The target, a bacterial four helix bundle protein, had this sequence: MDKVKSYTDLLVWQKSIELVKEVYLITKSFPKEEVYGLTSQIRRATVSISSNIAEGFMRQYKPEIIQFLYISLGSCGELHTQLVIAKELKFITEYQLDNLTTKHLFFISRMLQNLIKSLRNK

The starting design, a 79-residue minibinder, had this one: MSKSEKLQEAFEEAQEAVKSGKLSLDDGAQVMGVLQMMNSRVRFGEDVSEEEVMERLEDRSEEAKEFAREKFRETFGNQ

This is the structural model for those sequences.
């Protein structure tokens, strides 16, 4: 379908999908007792980053778009905290945490901030 | 090539520049943020000026500024 140009053309949306793939891979090795615990929470926060970008860009009015982008940015903070918890519980290594942060979350957060700023200026 | 396609290539080049060390992590992140701004402006049919791009990078390295200036000019023409 070549009609979903609204949010699938956004660089930040594309980058957030890459993050979802990496998080699902890393959380596959979490203890089974976490399936409905930390694993589920981390996966939900990660998917929320992408989902809120998409939902925002289906809106007509920039103030509504910005509102969803802030929710997405909040999900970045939620995910980072949950990944720090996973590292403290030794479900992931410090290297894995740093990799997700420096290759994905840091860029996505900065892209969301710049996108929000751009929408406010117009 | 469309403006959107040019910005997609610029984004990939920025990611490679960070991987190779040509741009620091912080500079690369801000360059990618500026590319996202340009990407959304094209999407909304809105203007972006070189001045606005450079203002968002004023605290960044000369390498980051030149990267973004080059990509702005390649995408929107010399303005």
């Amino acid at each position: 379908m070549d009609k979903v140009k609204s949010y699938t053309d956004l660089l930040v949306w594309q980058k957030s999908i890459e993050l979802v793939k990496e998080v699902y891979l890393i959380t596959k090795s979490f203890p089974k007792e976490e399936v409905y615990g930390l694993t589920s929470q981390i996966r939900r926060a990660t998917v929320s980053i992408s989902s809120n970008i998409a939902e925002g860009f289906m809106r007509q009015y920039k103030p509504e778009i910005i509102q969803f982008l802030y929710i997405s940015l909040g999900s970045c903070g939620e995910l980072h905290t949950q990944l720090v918890i996973a590292k403290e519980l030794k479900f992931i290594t410090e290297y894995q945490l740093d990799n997700l942060t420096t290759k994905h979350l840091f860029f996505i957060s900065r892209m969301l901030q710049n996108l929000i700023k751009s929408l406010r200026n117009k | 090539m469309s403006k959107s396609e040019k910005l997609q290539e610029a984004f990939e080049e920025a990611q490679e520049a960070v991987k190779s060390g040509k741009l620091s992590l912080d500079d690369g992140a801000q360059v990618m943020g500026v590319l996202q701004m340009m990407n959304s402006r094209v999407r909304f049919g809105e203007d972006v000026s070189e001045e606005e791009v450079m203002e968002r990078l004023e605290d960044r390295s000369e390498e980051a500024k030149e990267f973004a200036r080059e990509k702005f000019r390649e995408t929107f023409g010399n303005q």

The site was mostly helical, with the target's nonpolar Leu11, Phe106, Phe107 and Met111 accompanied by polar residues such as Lys15, Arg110 and Asn114. The binder met it chiefly through helix 2, supported by helix 1. All structures and binding effects here were computed, not measured, and may be mistaken. Each mutant was built on the best design so far, called the baseline.

The first mutant combined S40Q and R41N in helix 2. Ser40 had grazed target Leu115 and Ser118, while Arg41 had hydrogen-bonded to Ser118 and rested against Lys122. Introduced into the baseline, the pair produced a large loss in predicted binding. Gln40 settled against Leu115, but Asn41 found no lasting partner, and binder Gln15 and Arg43 lost hydrogen bonds. Either edit could have been responsible.

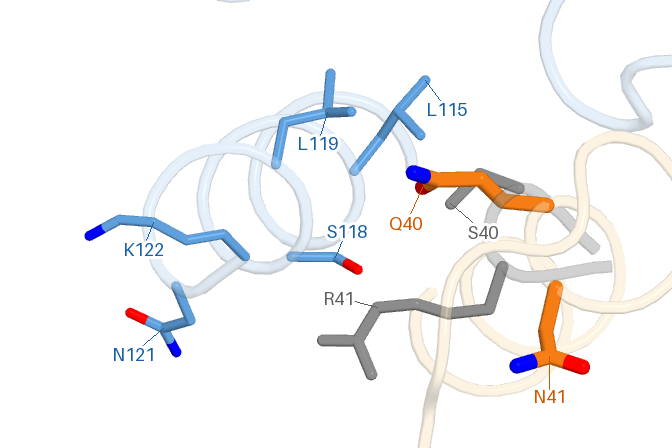
S40Q and R41N near target Leu115, Ser118 and Lys122, with old side chains gray, new ones orange and target residues blue. These views use one predicted model apiece and draw its polar contacts as dashes; only those that persist from model to model count as bonds in the text.

Next came K3L, Q30M and S40A. Lys3 had made no stable contact and Ser40 only light ones, whereas Gln30, in helix 2, had hydrogen-bonded to target Asn114. Compared with the baseline, this mutant gave much looser modelled binding. Met30 merely brushed Asn114, and the bonds from binder Gln15 and Arg43 vanished again. Methionine lacks glutamine's hydrogen-bonding amide, which may explain part of the loss.

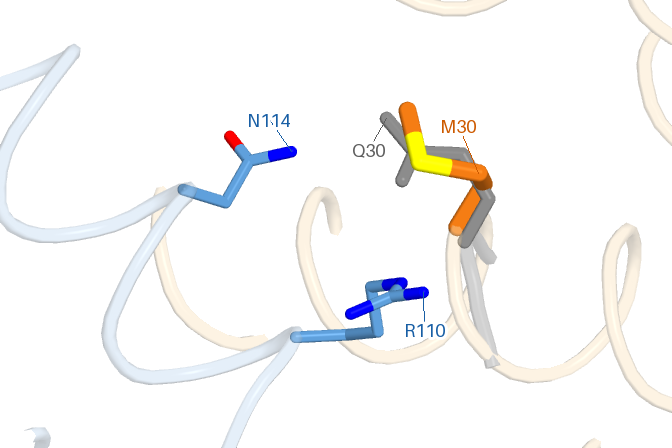
Q30M beside target Arg110 and Asn114.

S4F and R41K replaced an unengaged serine in helix 1 and the arginine bonded to target Ser118. They rendered the binder more potent in the prediction and became part of the baseline. Phe4 lay against target Asp9, while Lys41 only skimmed Ser118. The added aromatic surface may have outweighed the lost bond, though neither edit was tested alone.

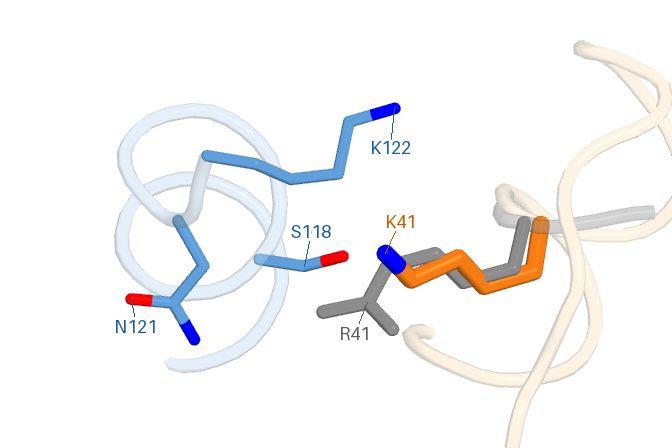
R41K beside target Ser118, Asn121 and Lys122.

M32L and Q36V altered the middle of helix 2. Met32 had lain against target Phe107 and Met111, and Gln36 had hydrogen-bonded to the backbone of target Leu11 and Val12. The computed verdict was strongly unfavorable, and the binder could not be reliably placed on the target. Valine's side chain cannot make those bonds, a plausible cause that no contacts were available to confirm.

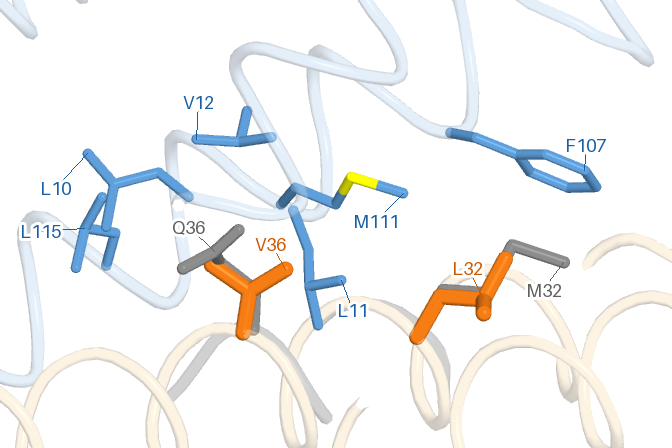
Q36V and M32L with target Leu11, Val12, Phe107 and Met111.

L7K, L25R and L35R put positive charges in place of leucines. Leu7 and Leu35 had grazed target Leu11, and Leu25 had nestled against target Thr102, Phe106 and Phe107. The result was a large predicted regression from the baseline, with no dependable binding arrangement. Burying a charge is costly, so arginine probably suited the aromatic patch poorly, although the other edits may have contributed.

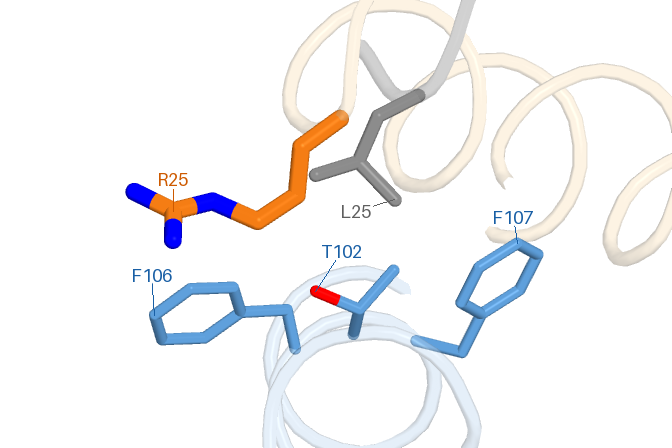
L25R with target Thr102, Phe106 and Phe107.

K41V changed only the lysine that skimmed target Ser118. Placed in the baseline, it produced no net change in expected binding and was not kept. Val41 lightly touched Ser118 and Lys122, and binder Glu46, Asp47 and Glu52 picked up contacts with that target lysine. These interactions at the end of the target chain apparently counted for little.

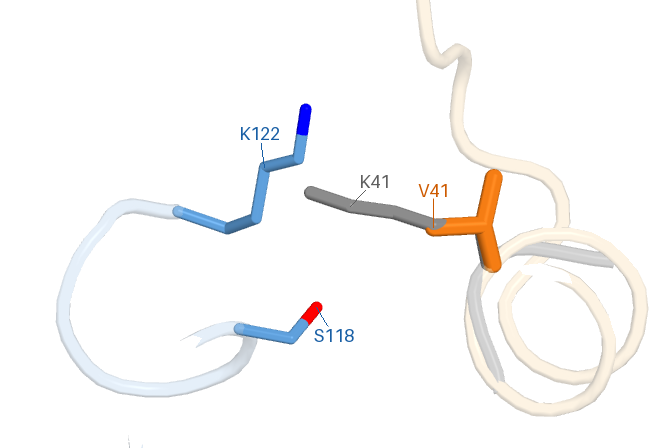
K41V beside target Ser118 and Lys122.

D26E, Q30Y and L35M all fell in helix 2. Asp26 had formed a salt bridge with target Arg110, Gln30 had hydrogen-bonded to Arg110 and Asn114, and Leu35 had grazed Leu11. Against the baseline, modelled binding was far looser. Glu26 lost the bridge, Tyr30 leaned on Arg110 without either bond, and Met35 remained marginal. This polar cluster seemed to depend on side-chain geometry, since keeping the negative charge did not preserve it.

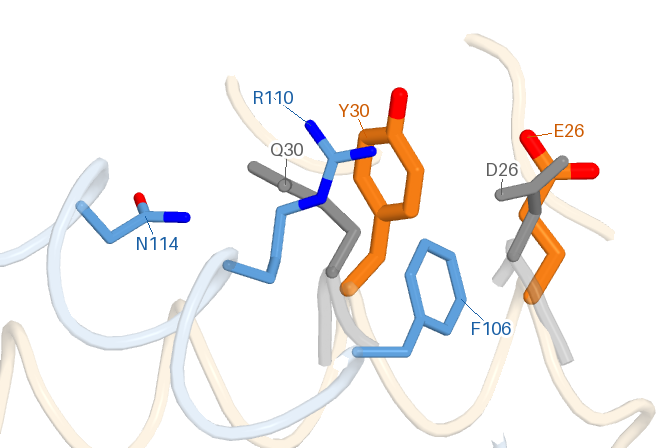
Q30Y and D26E near target Phe106, Arg110 and Asn114.

K41Q returned to the lysine beside target Ser118. It left the binder neither more nor less potent in the prediction, so Lys41 stayed. Gln41 brushed Ser118 and Lys122, and binder Glu52 again bridged to the latter. With lysine, valine and glutamine performing alike, the position looked peripheral.

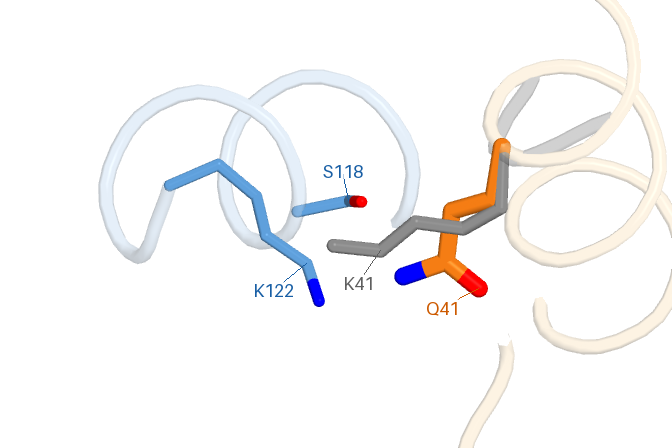
K41Q beside target Ser118 and Lys122.

Q36A, N39H and S40V followed in helix 2. Gln36 had bonded to the target backbone at Leu11 and Val12, and Asn39 at Asp9 and Leu11, while Ser40 had made only glancing contacts. Their computed effect on binding was unfavorable. All the replacements found nonpolar target partners: Ala36 met Leu11 and Met111, His39 met Leu10 and Leu11, and Val40 met Phe57 and Leu115. That packing apparently could not repay the lost backbone bonds.

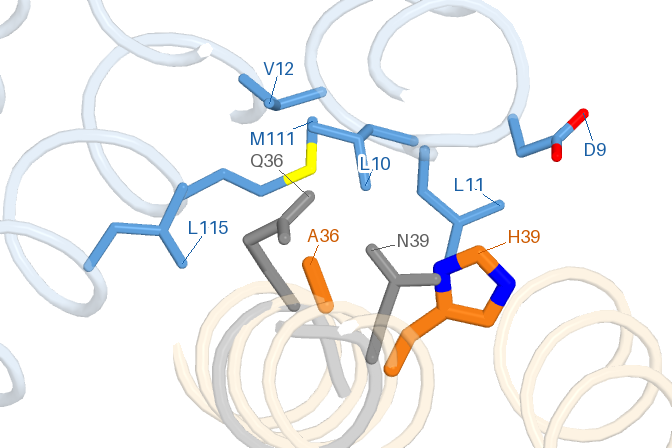
Q36A and N39H near target Asp9, Leu10, Leu11, Val12 and Met111.

Q8K and Q15E in helix 1 came with R60Y in a loop. Gln8 and Gln15 had hydrogen-bonded to target Gln14 and Lys15 respectively, and Arg60 had sat near the like-charged target Arg110. This mutant was a predicted improvement and became the baseline. Lys8 kept the Gln14 bond, Glu15 formed a salt bridge with Lys15 despite nearby target Glu18, and Tyr60 hydrogen-bonded to Arg110. Better charge matching was a likely reason, though no single edit could be credited.

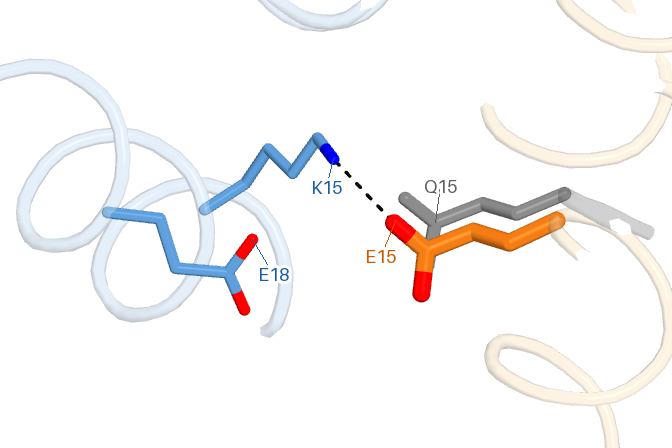
Q15E beside target Lys15 and Glu18.

R43Y, late in helix 2, replaced an arginine that had touched and hydrogen-bonded to target Ser6. Introduced into the baseline, it produced a gain in predicted binding and was carried forward. Tyr43 made a backbone hydrogen bond with target Lys5 and fitted against Lys5, Ser6, Leu10 and Phe57, while binder Asn39 also reached Leu10. The ring probably covered this partly nonpolar surface better than arginine had.

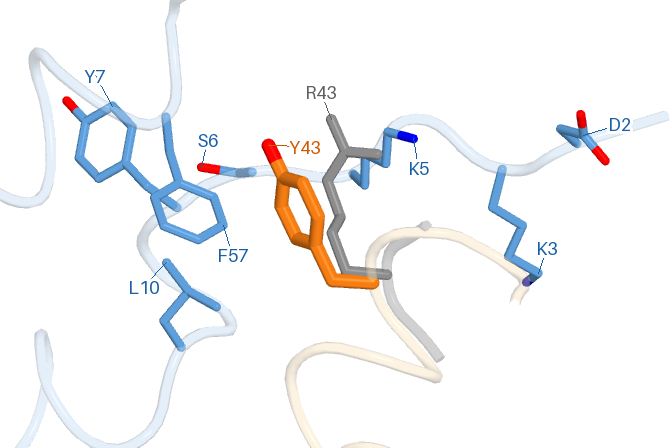
R43Y among target Lys5, Ser6, Leu10 and Phe57.

K8L removed the helix 1 lysine bonded to target Gln14. Modelled binding was equivalent to that of the baseline, which stood. Leu8 rested on target Leu11 instead, suggesting that the bond was either minor or repaid by nonpolar contact.

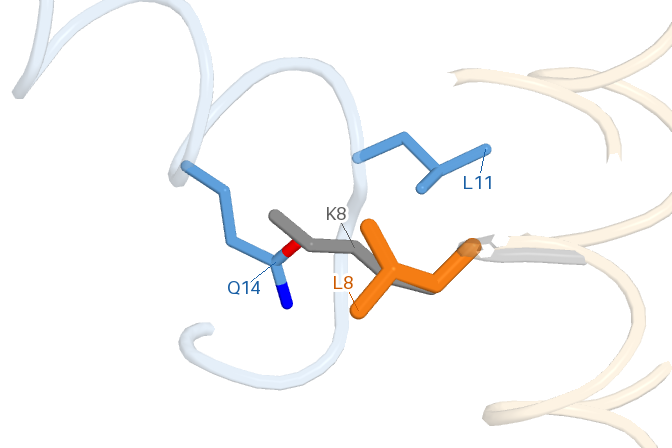
K8L beside target Leu11 and Gln14.

Y43V and F44L shrank neighboring aromatics. Tyr43 had covered target Lys5, Ser6, Leu10 and Phe57, and Phe44 had touched Phe57, Lys62, Ile65 and Leu119. The edits left predicted potency about the same and were not adopted. Val43 met target Asp9, Leu10 and Phe57, while Leu44 retained only Phe57. Reaching Leu10 and Phe57 may have mattered more than having a ring, but the contacts did not explain why trimming Phe44 was tolerated.

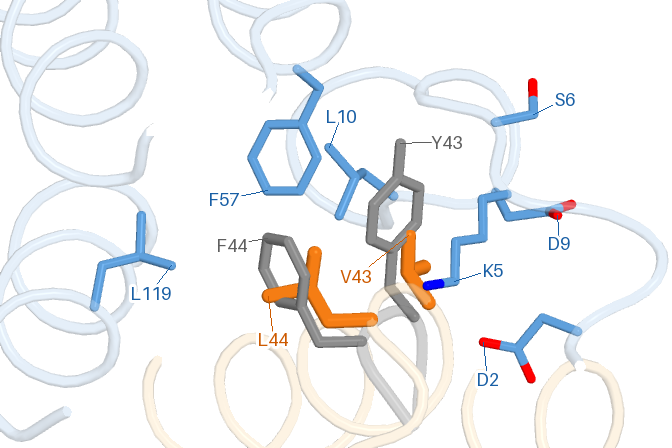
Y43V and F44L near target Asp9, Leu10, Phe57 and Leu119.

D26K and Q30K replaced the aspartate bridged to target Arg110 and the glutamine bonded to Arg110 and Asn114. The computed call was unfavorable. Lys26 had no lasting partner, and Lys30 kept the Asn114 bond but brought positive charge close to Arg110. Trading attraction for repulsion was the probable cost.

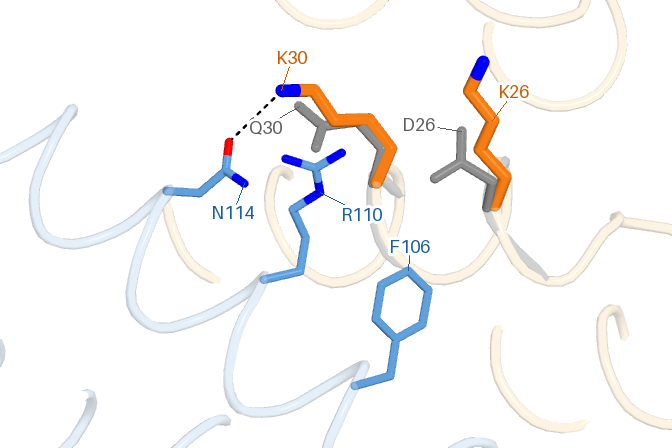
Q30K and D26K near target Phe106, Arg110 and Asn114.

K8N was paired with R56E in helix 3. Lys8 had bonded to target Gln14, while Arg56 had bonded to target Asn114 and lain against the like-charged Lys117. The prediction showed essentially no change, and the baseline remained. Asn8 only grazed Leu11 and Gln14, and Glu56 exchanged the Asn114 bonds for a salt bridge with Lys117. Gains and losses may have cancelled.

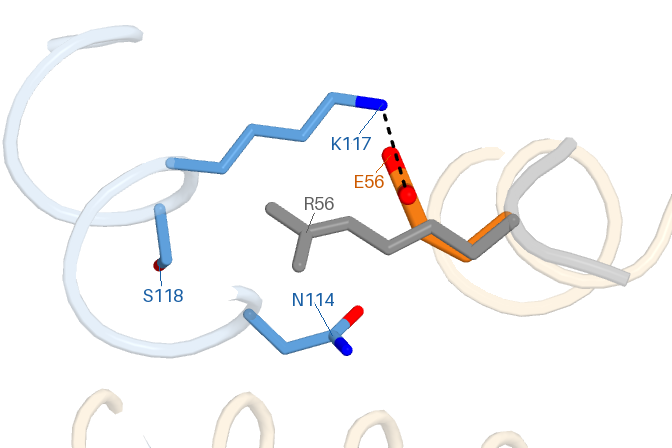
R56E beside target Asn114, Lys117 and Ser118.

L7A, N39K and Y43S faced the start of the target chain. Leu7 had brushed target Leu11, Asn39 had bonded to the backbone of Asp9 and Leu11, and Tyr43 had covered the patch around Leu10 and Phe57. In the baseline, these edits produced a large loss in expected binding. Ala7 and Ser43 made no stable contact, Lys39 lost the bond to Leu11, and binder Gln36 slipped off target Val12 and Leu115. Uncovering the patch and weakening the backbone bonding could both have contributed.

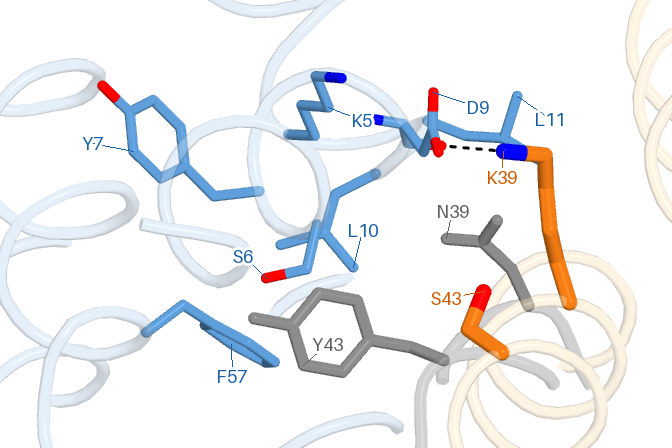
N39K and Y43S near target Ser6, Asp9, Leu10, Leu11 and Phe57.

M32A and Y60R shortened the methionine lying on target Phe107 and Met111 and reverted the tyrosine bonded to Arg110. Compared with the baseline, they gave equivalent modelled binding, and neither was kept. Ala32 still touched both partners, binder Phe11 gained contact with Phe107, and Arg60 again sat near Arg110. Neither methionine's bulk nor the tyrosine's bond appeared essential.

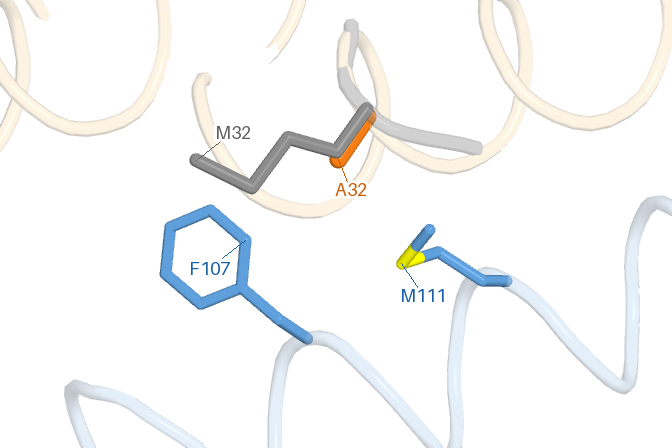
M32A beside target Phe107 and Met111.

The best design carried S4F, Q8K, Q15E, R41K, R43Y and R60Y, had a confidently modelled interface, and was predicted to bind far better than the start: MSKFEKLKEAFEEAEEAVKSGKLSLDDGAQVMGVLQMMNSKVYFGEDVSEEEVMERLEDYSEEAKEFAREKFRETFGNQ

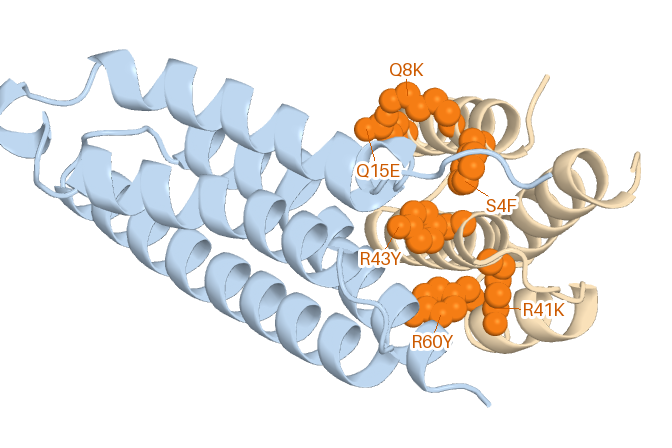
The final complex, with the target pale blue, the binder pale orange and side chains that differ from the start as orange spheres.

Overall, the predictions favored a binder whose helix 2 combined nonpolar contact with well-placed polar groups. Binder Leu25 and Ala29 covered target Phe106 and Phe107, and position 43 did best reaching target Leu10 and Phe57, as tyrosine or, alongside Leu44, as valine. The amides of binder Gln36 and Asn39 held the target backbone around Leu11, while Asp26 and Gln30 complemented target Arg110 and Asn114. In helix 1, Phe4 and Glu15 arrived in favorable combinations, and binder positions 8, 32, 41, 44, 56 and 60 each tolerated some change. The things to avoid, all inferred from combined edits, were charge on the target's aromatic patch, lysines at binder positions 26 and 30, a small polar residue at 43, replacement of Ser40, and loss of the amides at 30, 36 and 39.